A histidine sits amid a proline, two alanines and a valine in a surface loop of the target, a bacterial uracil-DNA glycosylase-like protein. Several arginines and lysines share the site.

Target sequence: MGYVNSFEPAVDENSKILILGSMPGVESLRQYQYYAHRRNAFWKIMFELLEEEYTEDYELRLNMALKNSIALWDVIRVCQREGSLDSNIKDEEANDFNVFFNKYQGIRHVFFNGKKAYDIFGKKVGFDFEGIRFTRLGSTSPAHAVKFEKKMNDWAQIARALNE

Starting minibinder, 66 residues: DLPYNIAWASTERHQYFLSRGQFDEARALIEKVRRAAEAMPDPEDKQYLRMVVERLEDMLEDAEAQ

This is the structural model for those sequences.
């Protein structure tokens, strides 16, 4: 038996957008970094959309997201995993989004990185938050084996939301 | 890089089947990828292709709901 915790949110007073995954992947948990897998397109997409110079330095990546009013978190706070590398997630408990949105009232648009995050949020939390828009995006996971341009076209909604 | 090539080729064919409403062919493709995943000797390659299967299933579910 082993409980696994997701990360603390990367967020500040200036955040306008929240990007939610379902739960950090194995490599992300191992490195304690959002979207750490080498083949995950998330950071490449962010640097392209925000017109920032690419870096592999994690603290600079987080600072770049926050500077651009983008907060990062996951839907699941804690869940039970069987064995060491077993991806069989059970007894998931969502983060407290009522508390979170009350604290960070600048966040008016939530984007889901993939269907799993969206479905779990709908089931465990629901979408009844006045003044907050919820948008599902295609997953940046390497298992979503579509061309980078297709992922970029989908994720361009982030840049538009930031300019609103 | 065999599992990566399987994922890309399978996803392209899957999208083709879904765009034409060929859902039985899409399901058969998913099972073929699942068998390939289980035949992988490297645990990381196996897990990667299992995640690809999950993605293909999600795509089929979305297409069938339309």
């Amino acid at each position: 038996m082993g409980y696994v915790n997701s990360f603390e949110p990367a967020v500040d007073e200036n955040s306008k957008i929240l990007i939610l995954g379902s739960m950090p992947g194995v490599e992300s948990l191992r490195q304690y970094q959002y979207y750490a897998h080498r083949r995950n397109a998330f950071w490449k997409i962010m640097f392209e959309l925000l017109e920032e110079e690419y870096t592999e330095d994690y603290e600079l990546r987080l600072n770049m997201a926050l500077k651009n009013s983008i907060a990062l978190w996951d839907v699941i706070r804690v869940c039970q995993r069987e064995g060491s590398l077993d991806s069989n997630i059970k007894d998931e408990e969502a983060n407290d989004f009522n508390v979170f949105f009350n604290k960070y009232q600048g966040i008016r648009h939530v984007f889901f990185n993939g269907k799993k995050a969206y479905d779990i949020f709908g089931k465990k939390v629901g979408f009844d938050f006045e003044g907050i828009r919820f948008t599902r995006l295609g997953s940046t996971s390497p298992a979503h084996a579509v061309k980078f341009e297709k992922k970029m076209n989908d994720w361009a909604q982030i840049a538009r939301a930031l300019n609103e | 890089d065999l599992p990566y090539n399987i994922a890309w080729a399978s996803t392209e064919r899957h999208q083709y089947f879904l765009s034409r409403g060929q859902f039985d062919e899409a399901r058969a493709l998913i099972e073929k990828v699942r068998r390939a995943a289980e035949a992988m000797p490297d645990p990381e390659d196996k897990q990667y292709l299992r995640m690809v299967v999950e993605r293909l299933e999600d795509m089929l579910e979305d297409a069938e709901a339309q």

All structures and binding outcomes here are computed, not measured. Initially, binder helices 1 and 3 meet the target's His144 loop, from Pro142 to Lys147. Replacements are always in the binder, each trial starting from the best design so far.

## Trial 1

Problem: What do tryptophan in place of Tyr4 (helix 1) and leucine in place of Gln47 (helix 3) do?

Solution: The predicted effect is strongly positive, and both carry forward. The binder shifts: Tyr4 lay against target Arg39, whereas the larger tryptophan meets target Ala145 and Val146. Binder Glu44 gains a salt bridge to target Arg38, while Leu47 finds no lasting partner. Neither replacement can be credited alone.

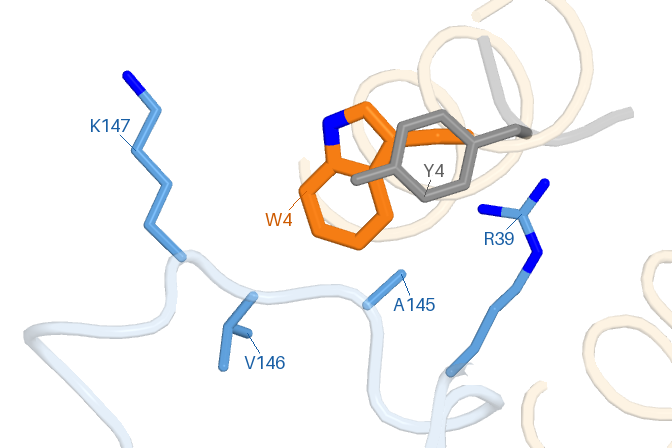
Tryptophan (orange) in place of Tyr4 (gray), with target Arg39, Ala145 and Val146 (blue). Throughout, dashed lines are the polar contacts of just the one model drawn; some don't hold up in repeat predictions, and the text doesn't count them.

## Trial 2

Problem: How do aspartate in place of Trp8 (helix 1) and tryptophan in place of Glu44 (helix 3) fare?

Solution: They are predicted to be strongly deleterious. No reliable pose emerges, so explanation is tentative: the pair removes both a ring resting on target Lys147 and the charge paired with target Arg38.

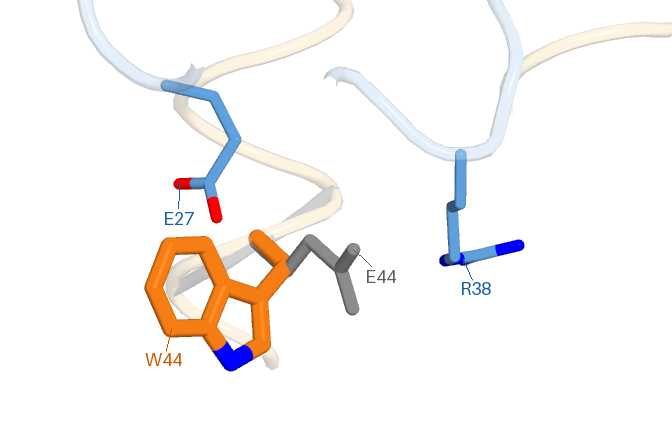
Tryptophan in place of Glu44, overlaid on the earlier pose, with target Glu27 and Arg38.

## Trial 3

Problem: What follows from phenylalanine in place of Tyr48 and serine in place of Glu54, both in helix 3?

Solution: The predicted effect is negative. Phenylalanine still touches target Arg39 and Pro142 but lacks the hydroxyl that bonded to the proline's backbone. Serine, like glutamate, hydrogen-bonds to target Ser87.

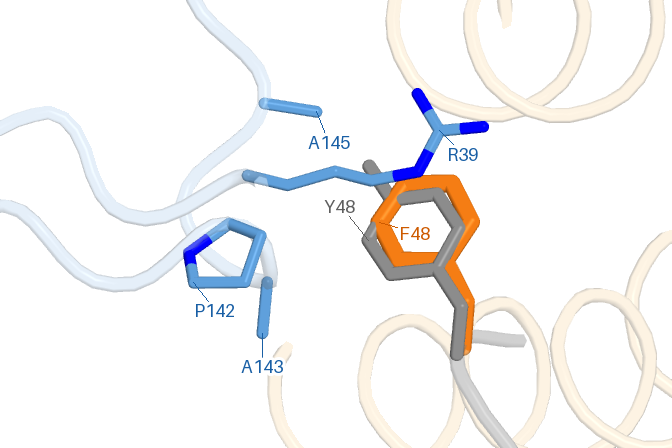
Phenylalanine in place of Tyr48, with target Arg39 and Pro142.

## Trial 4

Problem: What about tyrosine in place of Trp4, with serine in place of Glu54?

Solution: This pair is predicted to be deleterious. The binder shifts, returning position 4 to target Arg39 and breaking salt bridges to target Arg38 and Lys115. Position 54 loses target Ser87. Either replacement could be responsible.

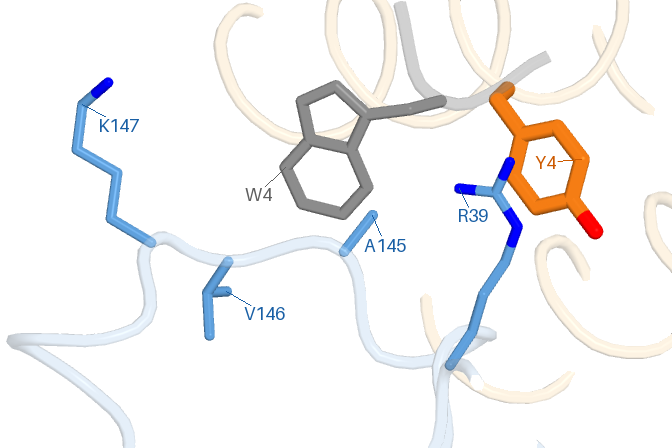
Tyrosine in place of Trp4, with target Arg39, Ala145 and Val146.

## Trial 5

Problem: What does phenylalanine in place of Tyr48 do alone?

Solution: Its predicted effect is negative. The ring keeps its neighbours, but the hydrogen bond to target Pro142 disappears, and binder Trp4 leaves target Val146. The hydroxyl appears useful in this particular design.

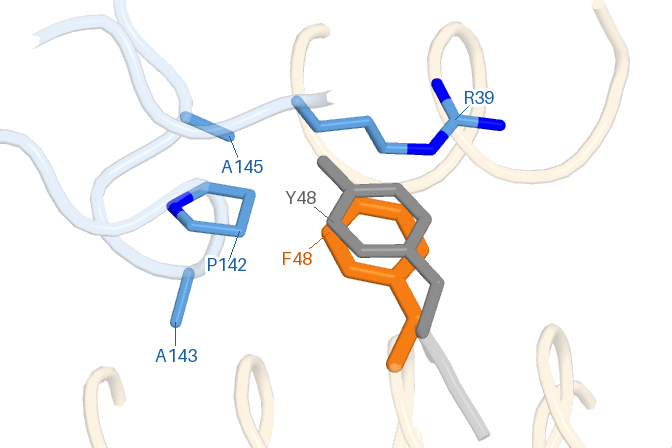
Phenylalanine in place of Tyr48, with target Arg39, Pro142 and Ala143.

## Trial 6

Problem: How does glutamate in place of Arg55, a charge reversal in helix 3, fare?

Solution: It is predicted to be beneficial and is kept. Glutamate preserves contact with target Ala143 and His144 and adds a hydrogen bond to the histidine. An acid plausibly also suits this basic site. The pose changes: binder Trp4 moves to target Arg39 and Pro142, binder Trp8 reaches target Val146, and the salt bridge to target Arg38 opens.

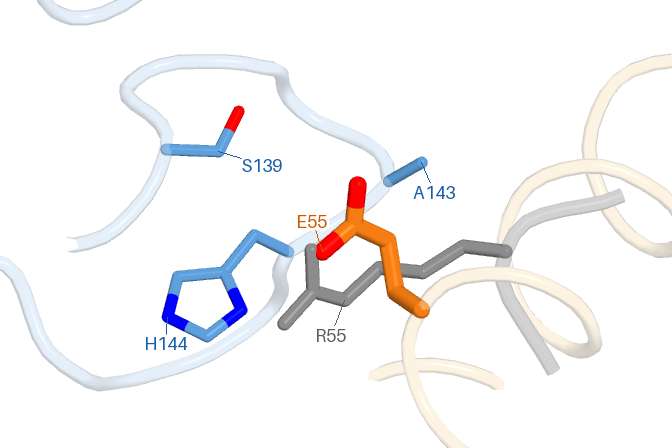
Glutamate in place of Arg55, with target Ala143 and His144.

## Trial 7

Problem: What comes of glutamate in place of Trp4 and histidine in place of Glu54?

Solution: The predicted effect is negative. Glu4 forms a salt bridge with target Arg39, but binder Asp1 loses its own, suggesting a mere exchange of partners. His54 touches target Ser87 without the former hydrogen bond.

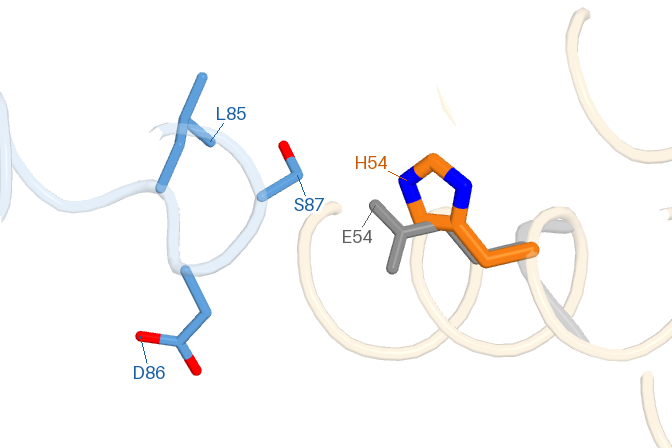
Histidine in place of Glu54, with target Leu85, Asp86 and Ser87.

## Trial 8

Problem: What happens with serine in place of Trp4 and arginine in place of Trp8?

Solution: Together they are predicted to be deleterious. Serine hydrogen-bonds to target Arg39, and arginine to the backbone of target Ala145. These bonds apparently cannot repay the lost ring packing, which covered target Arg39, Pro142 and Ala145 through Lys147.

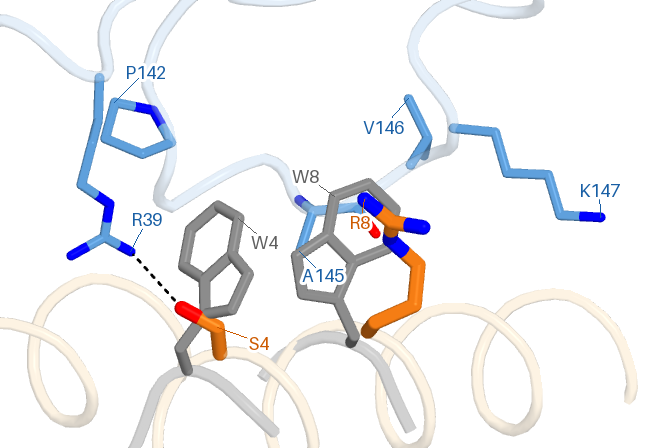
Serine in place of Trp4 and arginine in place of Trp8, with target Arg39, Pro142 and Ala145.

## Trial 9

Problem: Does glutamine in place of Leu47 matter?

Solution: It is predicted to be neutral, so leucine stays. Leucine by now touches target Ser84 and Leu85, while glutamine holds no stable contact, implying that this packing contributes little.

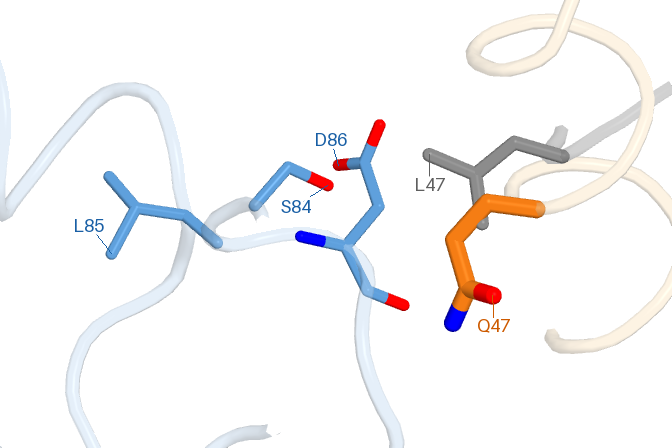
Glutamine in place of Leu47, with target Ser84 and Leu85.

## Trial 10

Problem: What do alanine in place of Thr11 (helix 1) and alanine in place of Glu54 do?

Solution: The predicted effect is strongly negative. Ala11 retains target Ala145 but loses Val146, and Ala54 gives up the hydrogen bond to target Ser87. Shortening both side chains may loosen two loop contacts at once, though their shares are unknown.

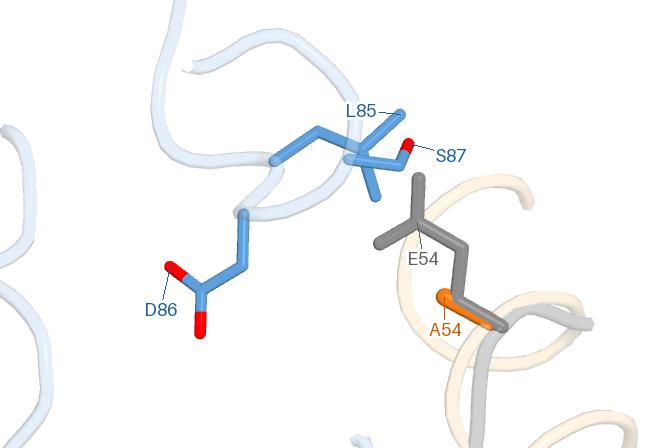
Alanine in place of Glu54, with target Leu85, Asp86 and Ser87.

## Trial 11

Problem: How does glutamate in place of Met51, in helix 3, fare?

Solution: The predicted effect is neutral, and methionine stays. Nonpolar contact with target Leu85 and Ala143 gives way to a negative charge near target Asp86. That looks unfavorable, so the contacts do not explain the result.

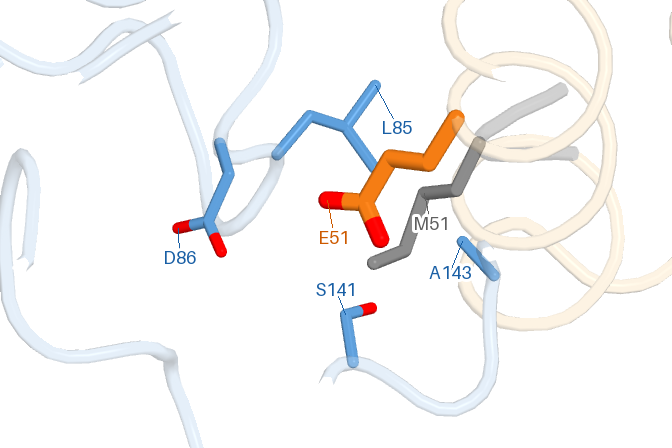
Glutamate in place of Met51, with target Leu85, Asp86 and Ala143.

## Trial 12

Problem: What about glutamate in place of Asp1, in the binder's opening loop?

Solution: This is predicted to be neutral and is not kept. The longer acid loses the salt bridge to target Arg39, which suggests that this terminal pairing is dispensable.

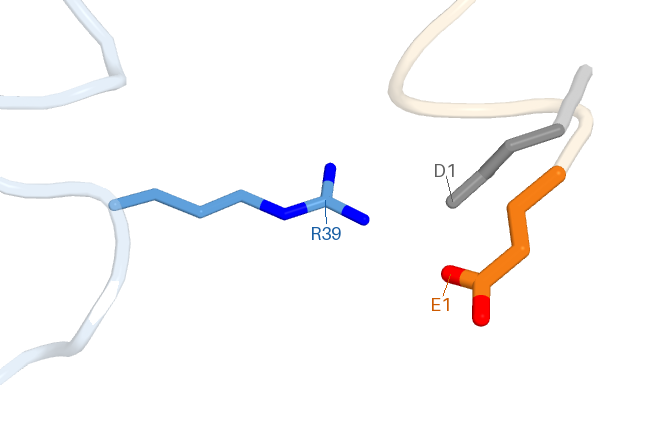
Glutamate in place of Asp1, with target Arg39.

## Trial 13

Problem: What results from tyrosine in place of Trp4 and phenylalanine in place of Tyr48?

Solution: The pair is predicted to be beneficial, and both carry forward. Tyr4 keeps target Arg39 but releases Pro142. Phe48 rests on target Pro142 and Ala143 without the backbone hydrogen bond. These losses do not explain a gain. Both replacements appeared in poorer variants before Glu55 arrived, so their value may depend on the shifted pose or on each other.

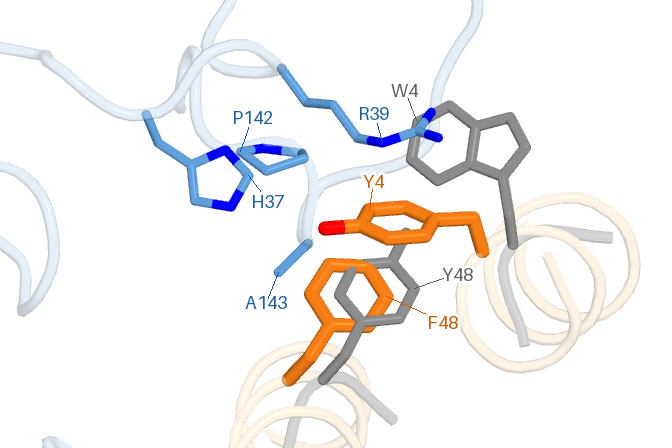
Tyrosine in place of Trp4 and phenylalanine in place of Tyr48, with target Arg39, Pro142 and Ala143.

## Trial 14

Problem: How do leucine in place of Tyr4 and serine in place of Met59 (helix 3) fare?

Solution: Their predicted effect is negative. Leucine only grazes target Arg39, where the flat ring lay, and serine loses methionine's contact with target His144. Binder Glu55 also loses its hydrogen bond to that histidine. Either region may account for the decline.

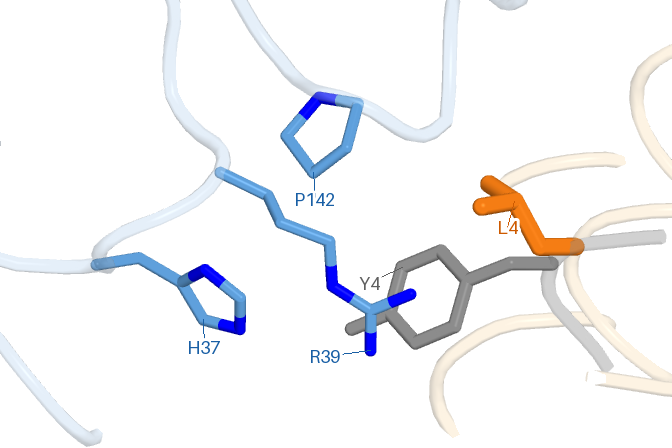
Leucine in place of Tyr4, with target His37, Arg39 and Pro142.

## Trial 15

Problem: What follows from tryptophan in place of Asp1 and leucine in place of Thr11?

Solution: They are predicted to be strongly deleterious. Asp1 paired with target Arg39 and Thr11 sat against target Ala145 and Val146, but the variant cannot be placed with confidence. Crowding by either larger side chain is one possibility.

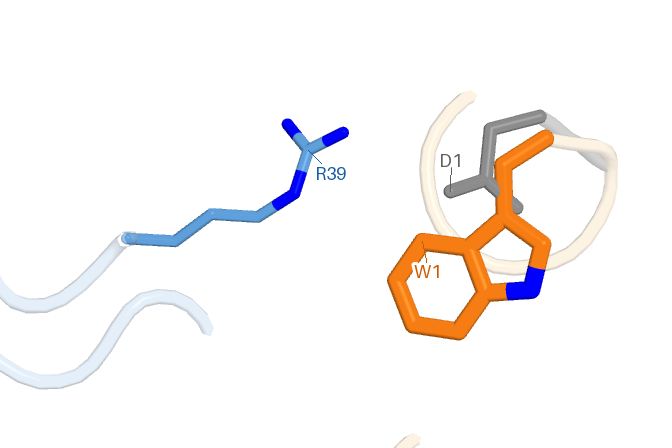
Tryptophan in place of Asp1, overlaid on the earlier pose, with target Arg39.

## Trial 16

Problem: With Tyr4 and Phe48 present, what does glutamine in place of Leu47 do?

Solution: The predicted effect is neutral, and leucine remains. Packing against target Leu85 and Asp86 dwindles to a slight brush with Leu85, again suggesting a tolerant position.

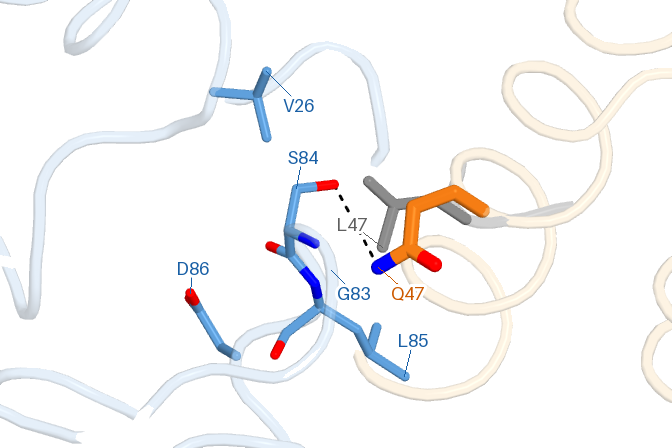
Glutamine in place of Leu47, with target Leu85 and Asp86.

## What the predictions favor

The best design overall comes from trial 13 and is predicted to be far better than the start, from which it differs by Leu47, Phe48 and Glu55.

Final sequence: DLPYNIAWASTERHQYFLSRGQFDEARALIEKVRRAAEAMPDPEDKLFLRMVVEELEDMLEDAEAQ

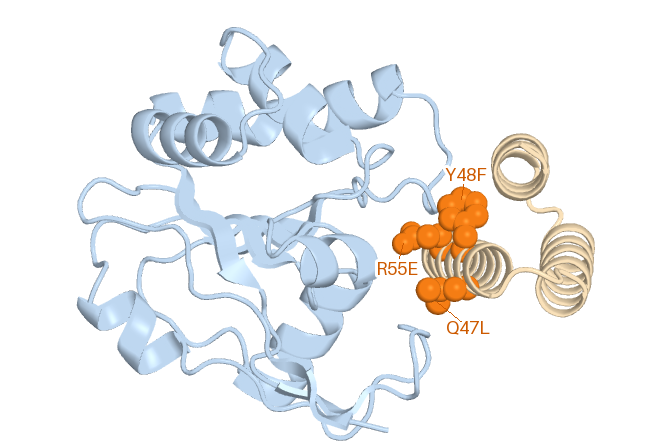
The final complex, with the target pale blue, the binder pale orange and side chains differing from the start as orange spheres.

The predictions favor a binder that surrounds the target's His144 loop. On helix 1, that means an aromatic residue at position 4 against target Arg39, with Trp8 and Thr11 over target Ala145 and Val146. On helix 3, it means a ring at position 48 on target Pro142, with Glu55 and Met59 at the histidine. Of these, Glu55 alone shows a predicted benefit as a single replacement, and the preferred rings at 4 and 48 depend on context.

Binder Glu61 and Asp62 form salt bridges with target Lys115 and Arg136, though their importance is untested. Glu54 seems worth keeping, since every paired trial that changes it fares worse. Positions 1, 47 and 51 tolerate the single replacements tried. Judging from paired replacements, the predictions disfavor removing the rings at 4 and 8, shrinking or enlarging Thr11, and trading broad packing for isolated polar bonds.